Biochemist: A tyrosine, flanked by a phenylalanine and a glutamate, marks this site on a halobacterial output domain-containing protein from Halobacteria.

The target is: MASADDDTEAVVFESAFDPTDGPVSLRVVEAVATFYEVESTDIDPLYSVIDSDALDALFDPSRTGRRLKGVVTFQYENVAVSVNGDGTIRLSDPA

The starting antibody Fv is: VH: EVQLQESGPSLVKPSQTLSLTCSVTGDSITSGFWNWIRKFPGNKLEYMGYIFSEGSTKYNPSLESRISITRDTSKNQYYLQLNSVTTEDTATYFCARIGIRGSITYWGQGTTLTVSS VL: QAVVTQESALTTSPGETVTLTCRSSTGAVTGGNYANWVQEKPDHLFTGLIGGTSNRIPGVPARFSGSLIGDKAALTITGAQTEDEAIYFCALWYSFLWVFGGGTKLTVL

Here is the predicted structure of the unmutated complex.
Amino acid sequence: MASADDDTEAVVFESAFDPTDGPVSLRVVEAVATFYEVESTDIDPLYSVIDSDALDALFDPSRTGRRLKGVVTFQYENVAVSVNGDGTIRLSDPA
Amino acid sequence: EVQLQESGPSLVKPSQTLSLTCSVTGDSITSGFWNWIRKFPGNKLEYMGYIFSEGSTKYNPSLESRISITRDTSKNQYYLQLNSVTTEDTATYFCARIGIRGSITYWGQGTTLTVSS
Amino acid sequence: QAVVTQESALTTSPGETVTLTCRSSTGAVTGGNYANWVQEKPDHLFTGLIGGTSNRIPGVPARFSGSLIGDKAALTITGAQTEDEAIYFCALWYSFLWVFGGGTKLTVL
């Protein structure tokens, strides 16, 4: 609902994901590849910067018993990546 | 086969708002980075900013108080608005599609705008 | 903001190899700056040559190549031709924005 807050100006790309529809780590790679207009195989694997299995487990409702209520943020491929439990992946300027 | 064509006035008075249109054929503006660049007398290029596939924008900080880039996806056009122009805004204005990592680059022919009283 | 510096002018001859460079005021140019090279011919005809440091744009002659050399991005023309006489700009990507260099005027005699 707060789509017009000040943080919107810093976000350069946003995509939705369904945490019940496959691993979020794949969706992160796809979002970054789409942003750079390259194939997923043309960017570094996510596990080179974060434990991608842990990320997937954290957002998998069948493993946690419920939807994550927070945000995980990390640097990847020269962007700041934000994965939100509300089902959004946001890319922004690196810190 | 992607083509970009700038259109708009060739003369604008100081303190007015410059408005330019980029008409795109051969690709949809709902995908990729759609840029505005200007070339000053003396061959200096200045990157002005972009509008990206979901409509998000990023502007050169030197212009941020005056610039707006918008689009109309139904017309496959994107637009430049520059407020409160001065003679220092006299330049040839280009629209361009420039990918970051990919080998995608298309430039328009440019449109010359003079700011003069 | 970062300043991108290029040679103001270079002269070469048909058949020679010439290298144009692109330097960043912030330090070494890396692959993360995604150096982009464009050619300008009269009247305001801009043609993309290289993106992402070394990726030749489709249709660009093979004599054009891009690379990193030392701390700089470089455009190399192997076997320059008279039609290569033009102004060459590089652009470097910083924090989601491009910064253009001042351009190199290449003369082919």

Structural biologist: Every structure and outcome here is a computational prediction, not an assay result. HC and LC mark the binder's heavy and light chains, and unprefixed residues are the target's. Numbering is sequential along each chain.

Biochemist: HC F52 rests on F13 and F35, while HC R101 lies against Y36 and salt-bridges E77. Would HC F52→I/HC R101→W bind any differently from our starting baseline?

Structural biologist: Yes, far more weakly, the prediction says. No reliable pose emerges. Losing the aromatic packing, the charge pair or both could be responsible.

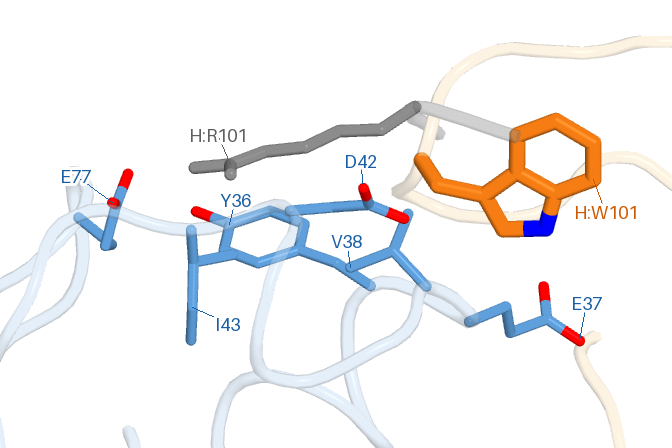
HC R101→W is overlaid on the baseline pose near Y36 and E77, with the old side chain gray, the new one orange and target residues blue. These views use one predicted model apiece and draw its polar contacts as dashes; the discussion ignores those that don't recur across predictions.

Biochemist: LC Y34 contacts Y36 and hydrogen-bonds to N78, and LC S95 grazes D93. Does LC Y34→R/LC S95→N weaken or strengthen binding?

Structural biologist: It greatly weakens predicted binding, leaving the placement uncertain. A flexible, charged arginine may substitute poorly for a ring beside Y36.

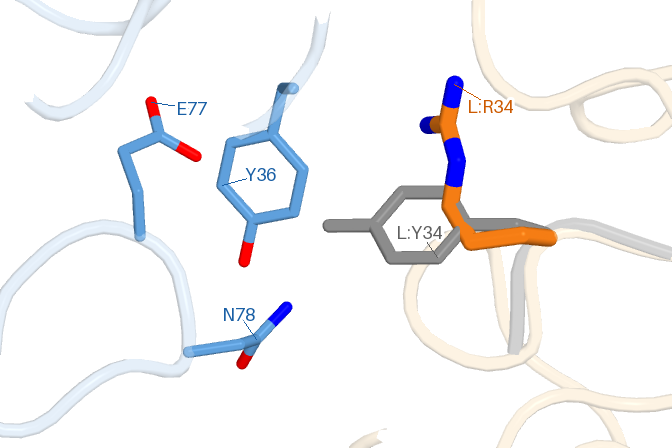
LC Y34→R is overlaid on the baseline pose near Y36 and N78.

Biochemist: HC R97 salt-bridges E37, and LC F96 nestles among V12, F35, V79, S92 and D93. Should I worry about HC R97→I/LC F96→M, or not?

Structural biologist: Yes, binding is predicted to worsen sharply, with no dependable pose. Isoleucine cannot pair with E37, a plausible cause, though the edits aren't separated.

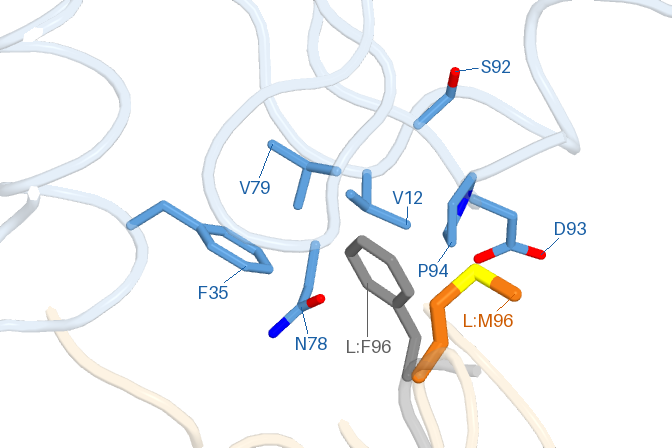
LC F96→M is overlaid on the baseline pose near V12, F35 and D93.

Biochemist: HC I104 skims E37, and LC Y34 meets Y36 and N78. Predict the effect of HC I104→K/LC Y34→H on complex formation.

Structural biologist: It is predicted to be favoured, so this variant becomes the baseline. LC H34 packs against and hydrogen-bonds to Y36, giving up N78. HC K104 still only skims E37, though its charge may suit that acid. HC S103 gains a hydrogen bond to E37's backbone, while HC S56 loses its bond to V12's backbone and LC F96 leaves V79. Either edit could supply the benefit.

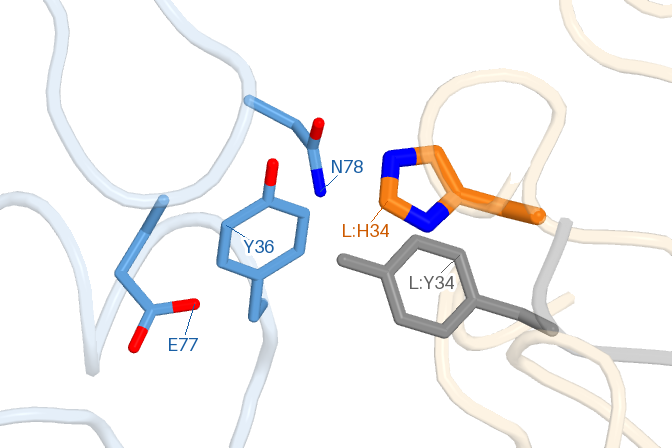
LC Y34→H appears with Y36, E77 and N78.

Biochemist: HC R101 engages Y36 and E77, and LC G31 brushes N78. Would HC R101→K/LC G31→E change binding?

Structural biologist: Essentially no, by prediction, so the baseline stays. Lysine keeps the Y36 packing and E77 salt bridge and reaches V38, suggesting either positive side chain serves. LC E31 hardly meets N78.

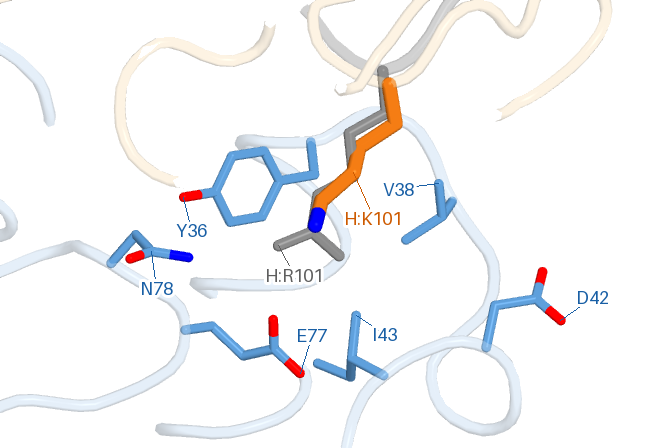
HC R101→K appears with Y36, V38 and E77.

Biochemist: HC F33 leans on F35, and LC H34 bonds to Y36. Does HC F33→Y/LC H34→Y strengthen or weaken binding?

Structural biologist: It weakens modelled binding. HC Y33 adds E37 packing and a hydrogen bond to F35's backbone, and LC Y34 bonds to Y36 and N78's backbone. However, HC S103 loses its E37 bond and LC F96 leaves D93, perhaps outweighing those gains.

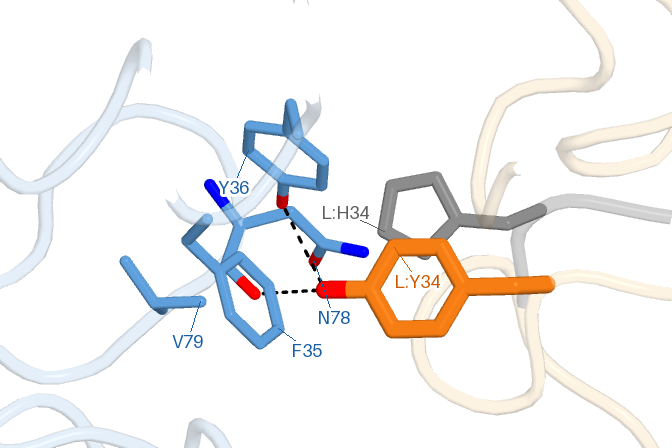
LC H34→Y appears with F35, Y36 and N78.

Biochemist: LC G32 grazes N78, and LC S95 now hydrogen-bonds to D93. Is LC G32→L/LC S95→Y any cause for concern?

Structural biologist: Yes, expected binding is much worse, and no pose is convincing. Tyrosine may be too large to reproduce serine's bond, although the leucine adds bulk too.

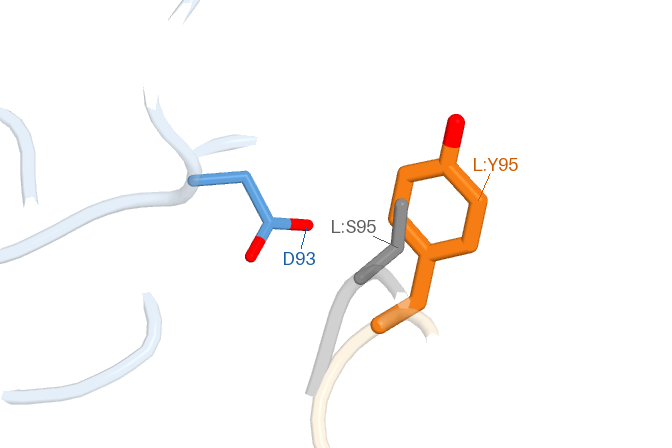
LC S95→Y appears beside D93.

Biochemist: HC K58 now just reaches E9, and LC H34 holds Y36. What do you predict for HC K58→R/LC H34→Y?

Structural biologist: Complex formation is predicted to be strongly disfavoured. HC R58 salt-bridges D93, while LC S95 loses its bond there. LC Y34 retains Y36 and adds N78 and E77's backbone. These contacts don't readily explain so large a drop.

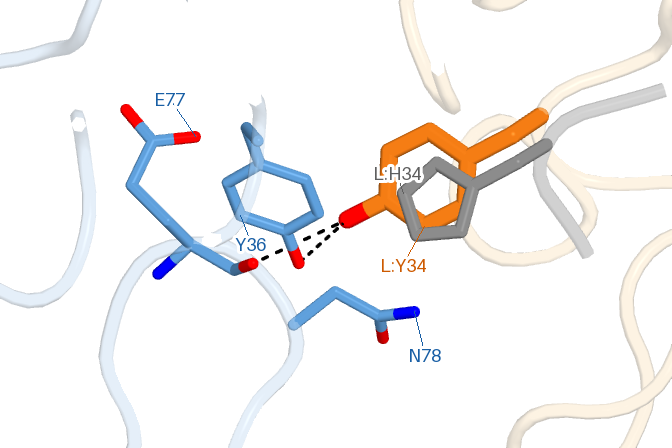
LC H34→Y appears with Y36, E77 and N78.

Biochemist: HC F52 spans F13 and F35, and LC G32 skims N78. Would HC F52→Y/LC G32→L bind differently?

Structural biologist: Yes, more weakly in the model. HC Y52 keeps only F13, LC L32 meets N78 and P94, and LC H34 loses its Y36 hydrogen bond. New peripheral packing may not repay a loosened centre.

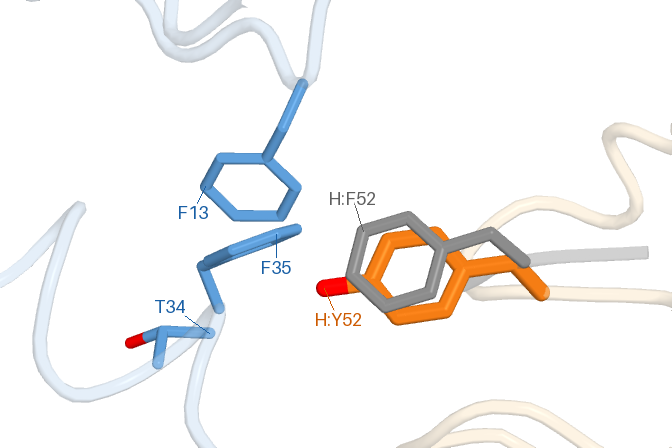
HC F52→Y appears with F13, T34 and F35.

Biochemist: HC E54 lightly touches F13 and E14, and HC R101 holds Y36 and E77. Does HC E54→L/HC R101→Y weaken or strengthen binding?

Structural biologist: It severely weakens computed binding, with no trustworthy pose. Tyrosine cannot supply the positive charge facing E77, which probably contributes.

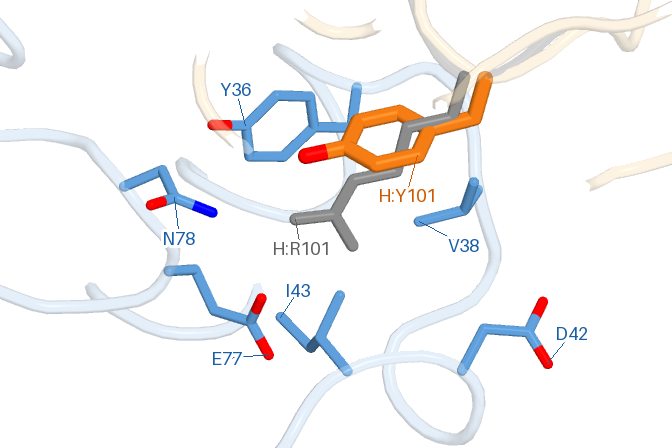
HC R101→Y is overlaid on the baseline pose near Y36 and E77.

Biochemist: HC I100 sits against F35 and Y36, and LC H34 also holds Y36. Need I worry about HC I100→F/LC H34→M?

Structural biologist: Yes, predicted binding falls steeply, and the arrangement is unresolved. Phenylalanine might crowd the target's rings, and methionine lacks histidine's ring and polarity.

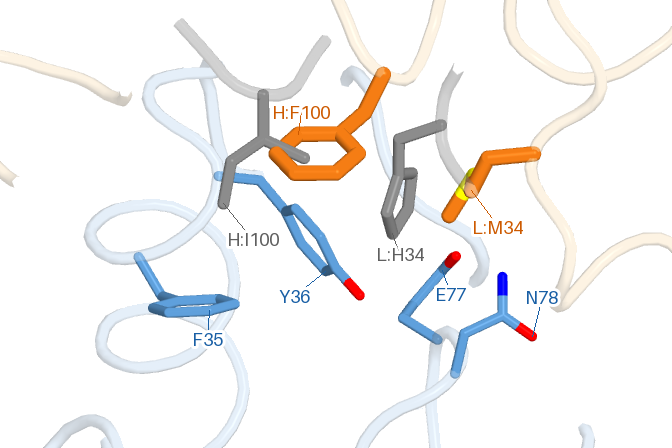
HC I100→F/LC H34→M appears with F35 and Y36.

Biochemist: HC E54 grazes F13 and E14, and HC I100 covers F35 and Y36. Predict the outcome of HC E54→T/HC I100→L.

Structural biologist: Complex formation is predicted to be disfavoured. HC T54 makes no lasting contact, while HC L100 keeps the same partners. Isoleucine's branching may fit better, but the contacts don't settle it.

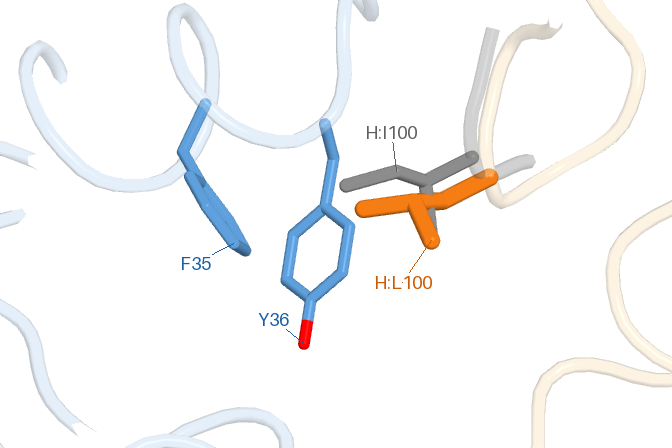
HC I100→L appears with F35 and Y36.

Biochemist: HC R101 pairs with E77 and shares Y36 with LC H34. Would HC R101→N/LC H34→F alter binding?

Structural biologist: Yes, it is expected to be far weaker, without a credible pose. Asparagine is short and neutral, and phenylalanine's ring lacks histidine's hydrogen-bonding nitrogens. Either could matter.

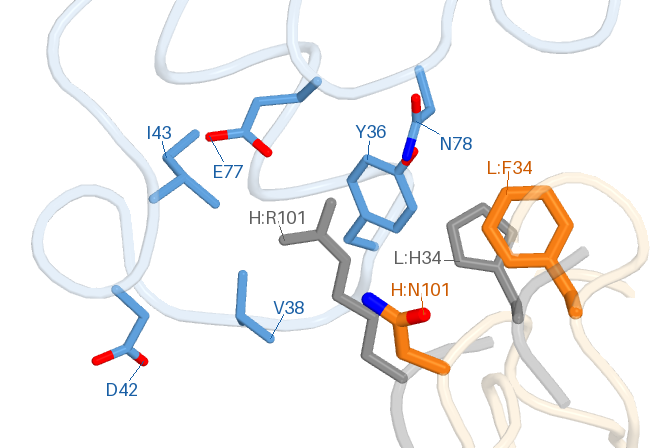
HC R101→N/LC H34→F appears with Y36, E77 and N78.

Biochemist: LC G31 brushes N78, and LC F96 contacts F35, S92 and D93. Does LC G31→L/LC F96→T strengthen or weaken binding?

Structural biologist: It weakens predicted binding. LC L31 settles against N78, LC T96 against V12, and HC F33's backbone bonds to E37. LC H34 loses its Y36 hydrogen bond, but no single cause stands out.

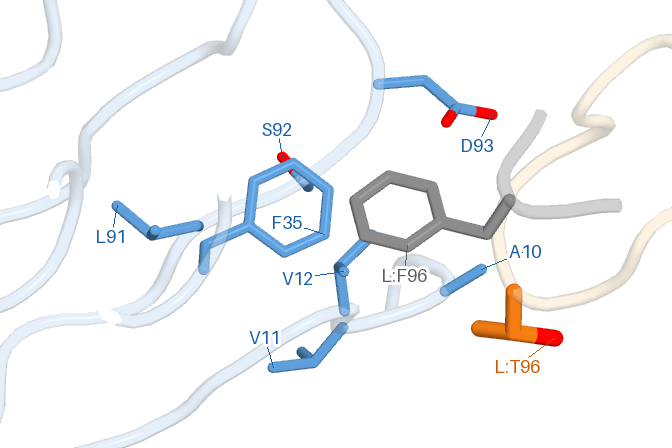
LC F96→T appears with V12, F35 and D93.

Biochemist: HC G32 scarcely reaches E37, and LC G31 skims N78. Should HC G32→H/LC G31→Y concern me?

Structural biologist: Yes, binding is predicted to worsen greatly. HC H32 packs against and hydrogen-bonds to E37, while HC S103 trades its bond there for packing. LC Y31 hardly touches N78. Crowding around E37 is possible, though the contacts leave the size of the loss unexplained.

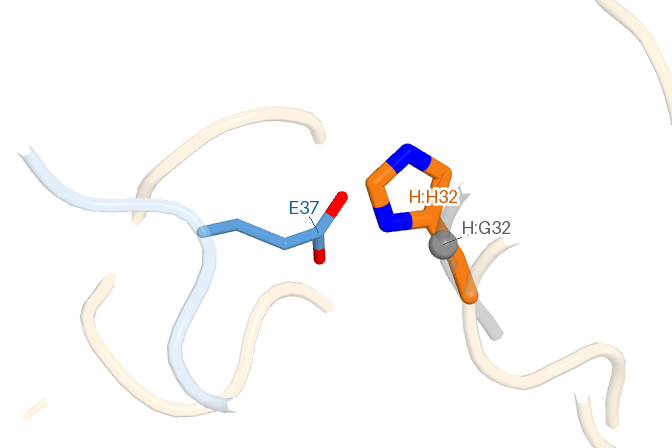
HC G32→H appears beside E37.

Biochemist: HC G99 grazes E37, and LC F96 lies against F35, S92 and D93. What do you predict for HC G99→Y/LC F96→G?

Structural biologist: Complex formation is predicted to be strongly favoured, making this the baseline. The binder shifts: HC Y99 packs against E37, LC G96 merely brushes V12, and LC W93 gains V12 packing and a hydrogen bond to D93. The hydrogen bonds from HC S103 to E37 and LC H34 to Y36 disappear. Removing phenylalanine may make room for the tryptophan, but neither edit can be credited alone.

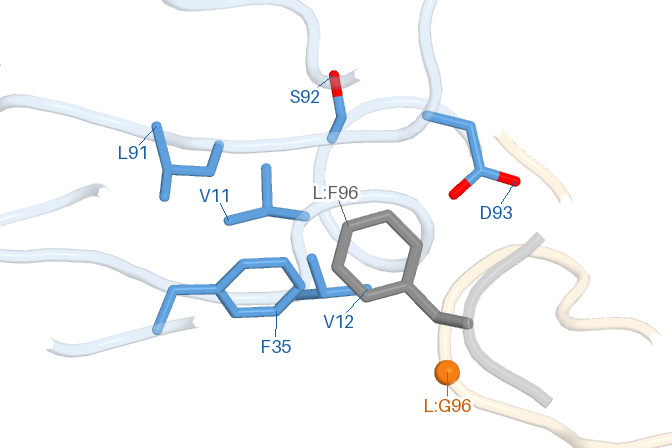
LC F96→G appears with V12, F35, S92 and D93.

Biochemist: HC F52 now rests on F13, and HC K58 hydrogen-bonds to E9's backbone. Would HC F52→W/HC K58→Y bind any differently?

Structural biologist: Yes, far more weakly, as modelled. HC W52 retains F13, but HC Y58 finds no stable partner and LC W93 loses F35. The larger rings may unsettle the fit.

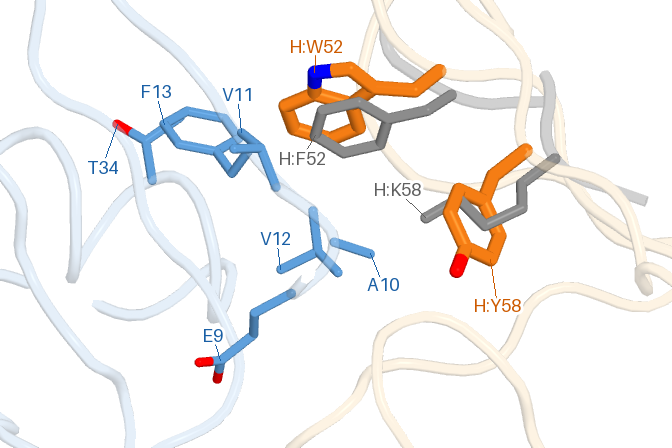
HC F52→W/HC K58→Y appears with E9, V12 and F13.

Biochemist: HC G32 skims E37, and HC R101 contacts Y36 and both the side chain and backbone of E77. Does HC G32→N/HC R101→F weaken or strengthen binding?

Structural biologist: It sharply weakens predicted binding, and no pose is reliable. Losing the E77 salt bridge is again a likely contributor, though replacing glycine may also hurt.

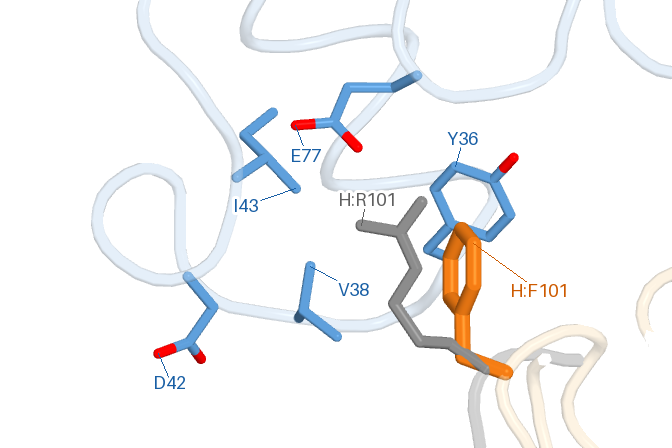
HC R101→F is overlaid on the baseline pose near Y36 and E77.

Biochemist: Which design comes out best overall?

Structural biologist: The one carrying HC G99→Y/HC I104→K/LC Y34→H/LC F96→G. It is predicted to bind far better than the start, with a confidently modelled interface.

Its sequence is: VH: EVQLQESGPSLVKPSQTLSLTCSVTGDSITSGFWNWIRKFPGNKLEYMGYIFSEGSTKYNPSLESRISITRDTSKNQYYLQLNSVTTEDTATYFCARIYIRGSKTYWGQGTTLTVSS VL: QAVVTQESALTTSPGETVTLTCRSSTGAVTGGNHANWVQEKPDHLFTGLIGGTSNRIPGVPARFSGSLIGDKAALTITGAQTEDEAIYFCALWYSGLWVFGGGTKLTVL

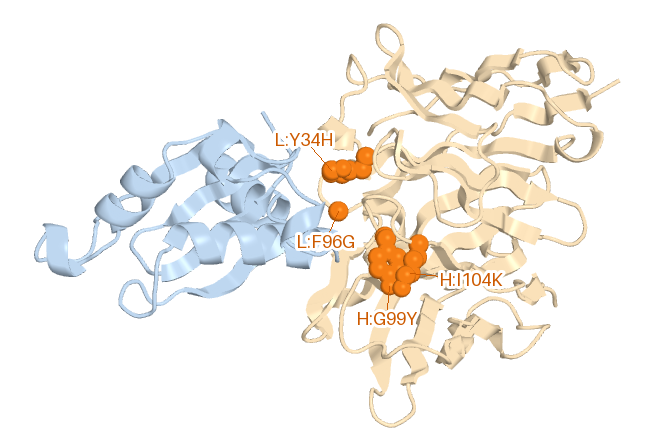
The whole final complex shows the target in pale blue, the binder in pale orange and side chains that differ from the start as orange spheres.

Biochemist: So what does this target want from a binder?

Structural biologist: The predictions favour hydrophobic and aromatic cover for its rings: HC F33 on F35, HC I100 across F35 and Y36, HC F52 on F13, LC H34 on Y36, and LC W93 on V12 and F35. Around these, they favour positive or polar partners: HC R97 for E37, arginine or lysine at HC 101 for E77, HC K58 for E9's backbone, and LC S95 and LC W93 for D93. Tyrosine at HC 99 together with glycine at LC 96 suits the shifted pose.

They argue against removing the charge at HC 97 or HC 101, or enlarging HC G32 or LC G32, though all that evidence comes from paired edits. Extra contacts alone are a poor guide, since several variants gain them while predicted binding falls.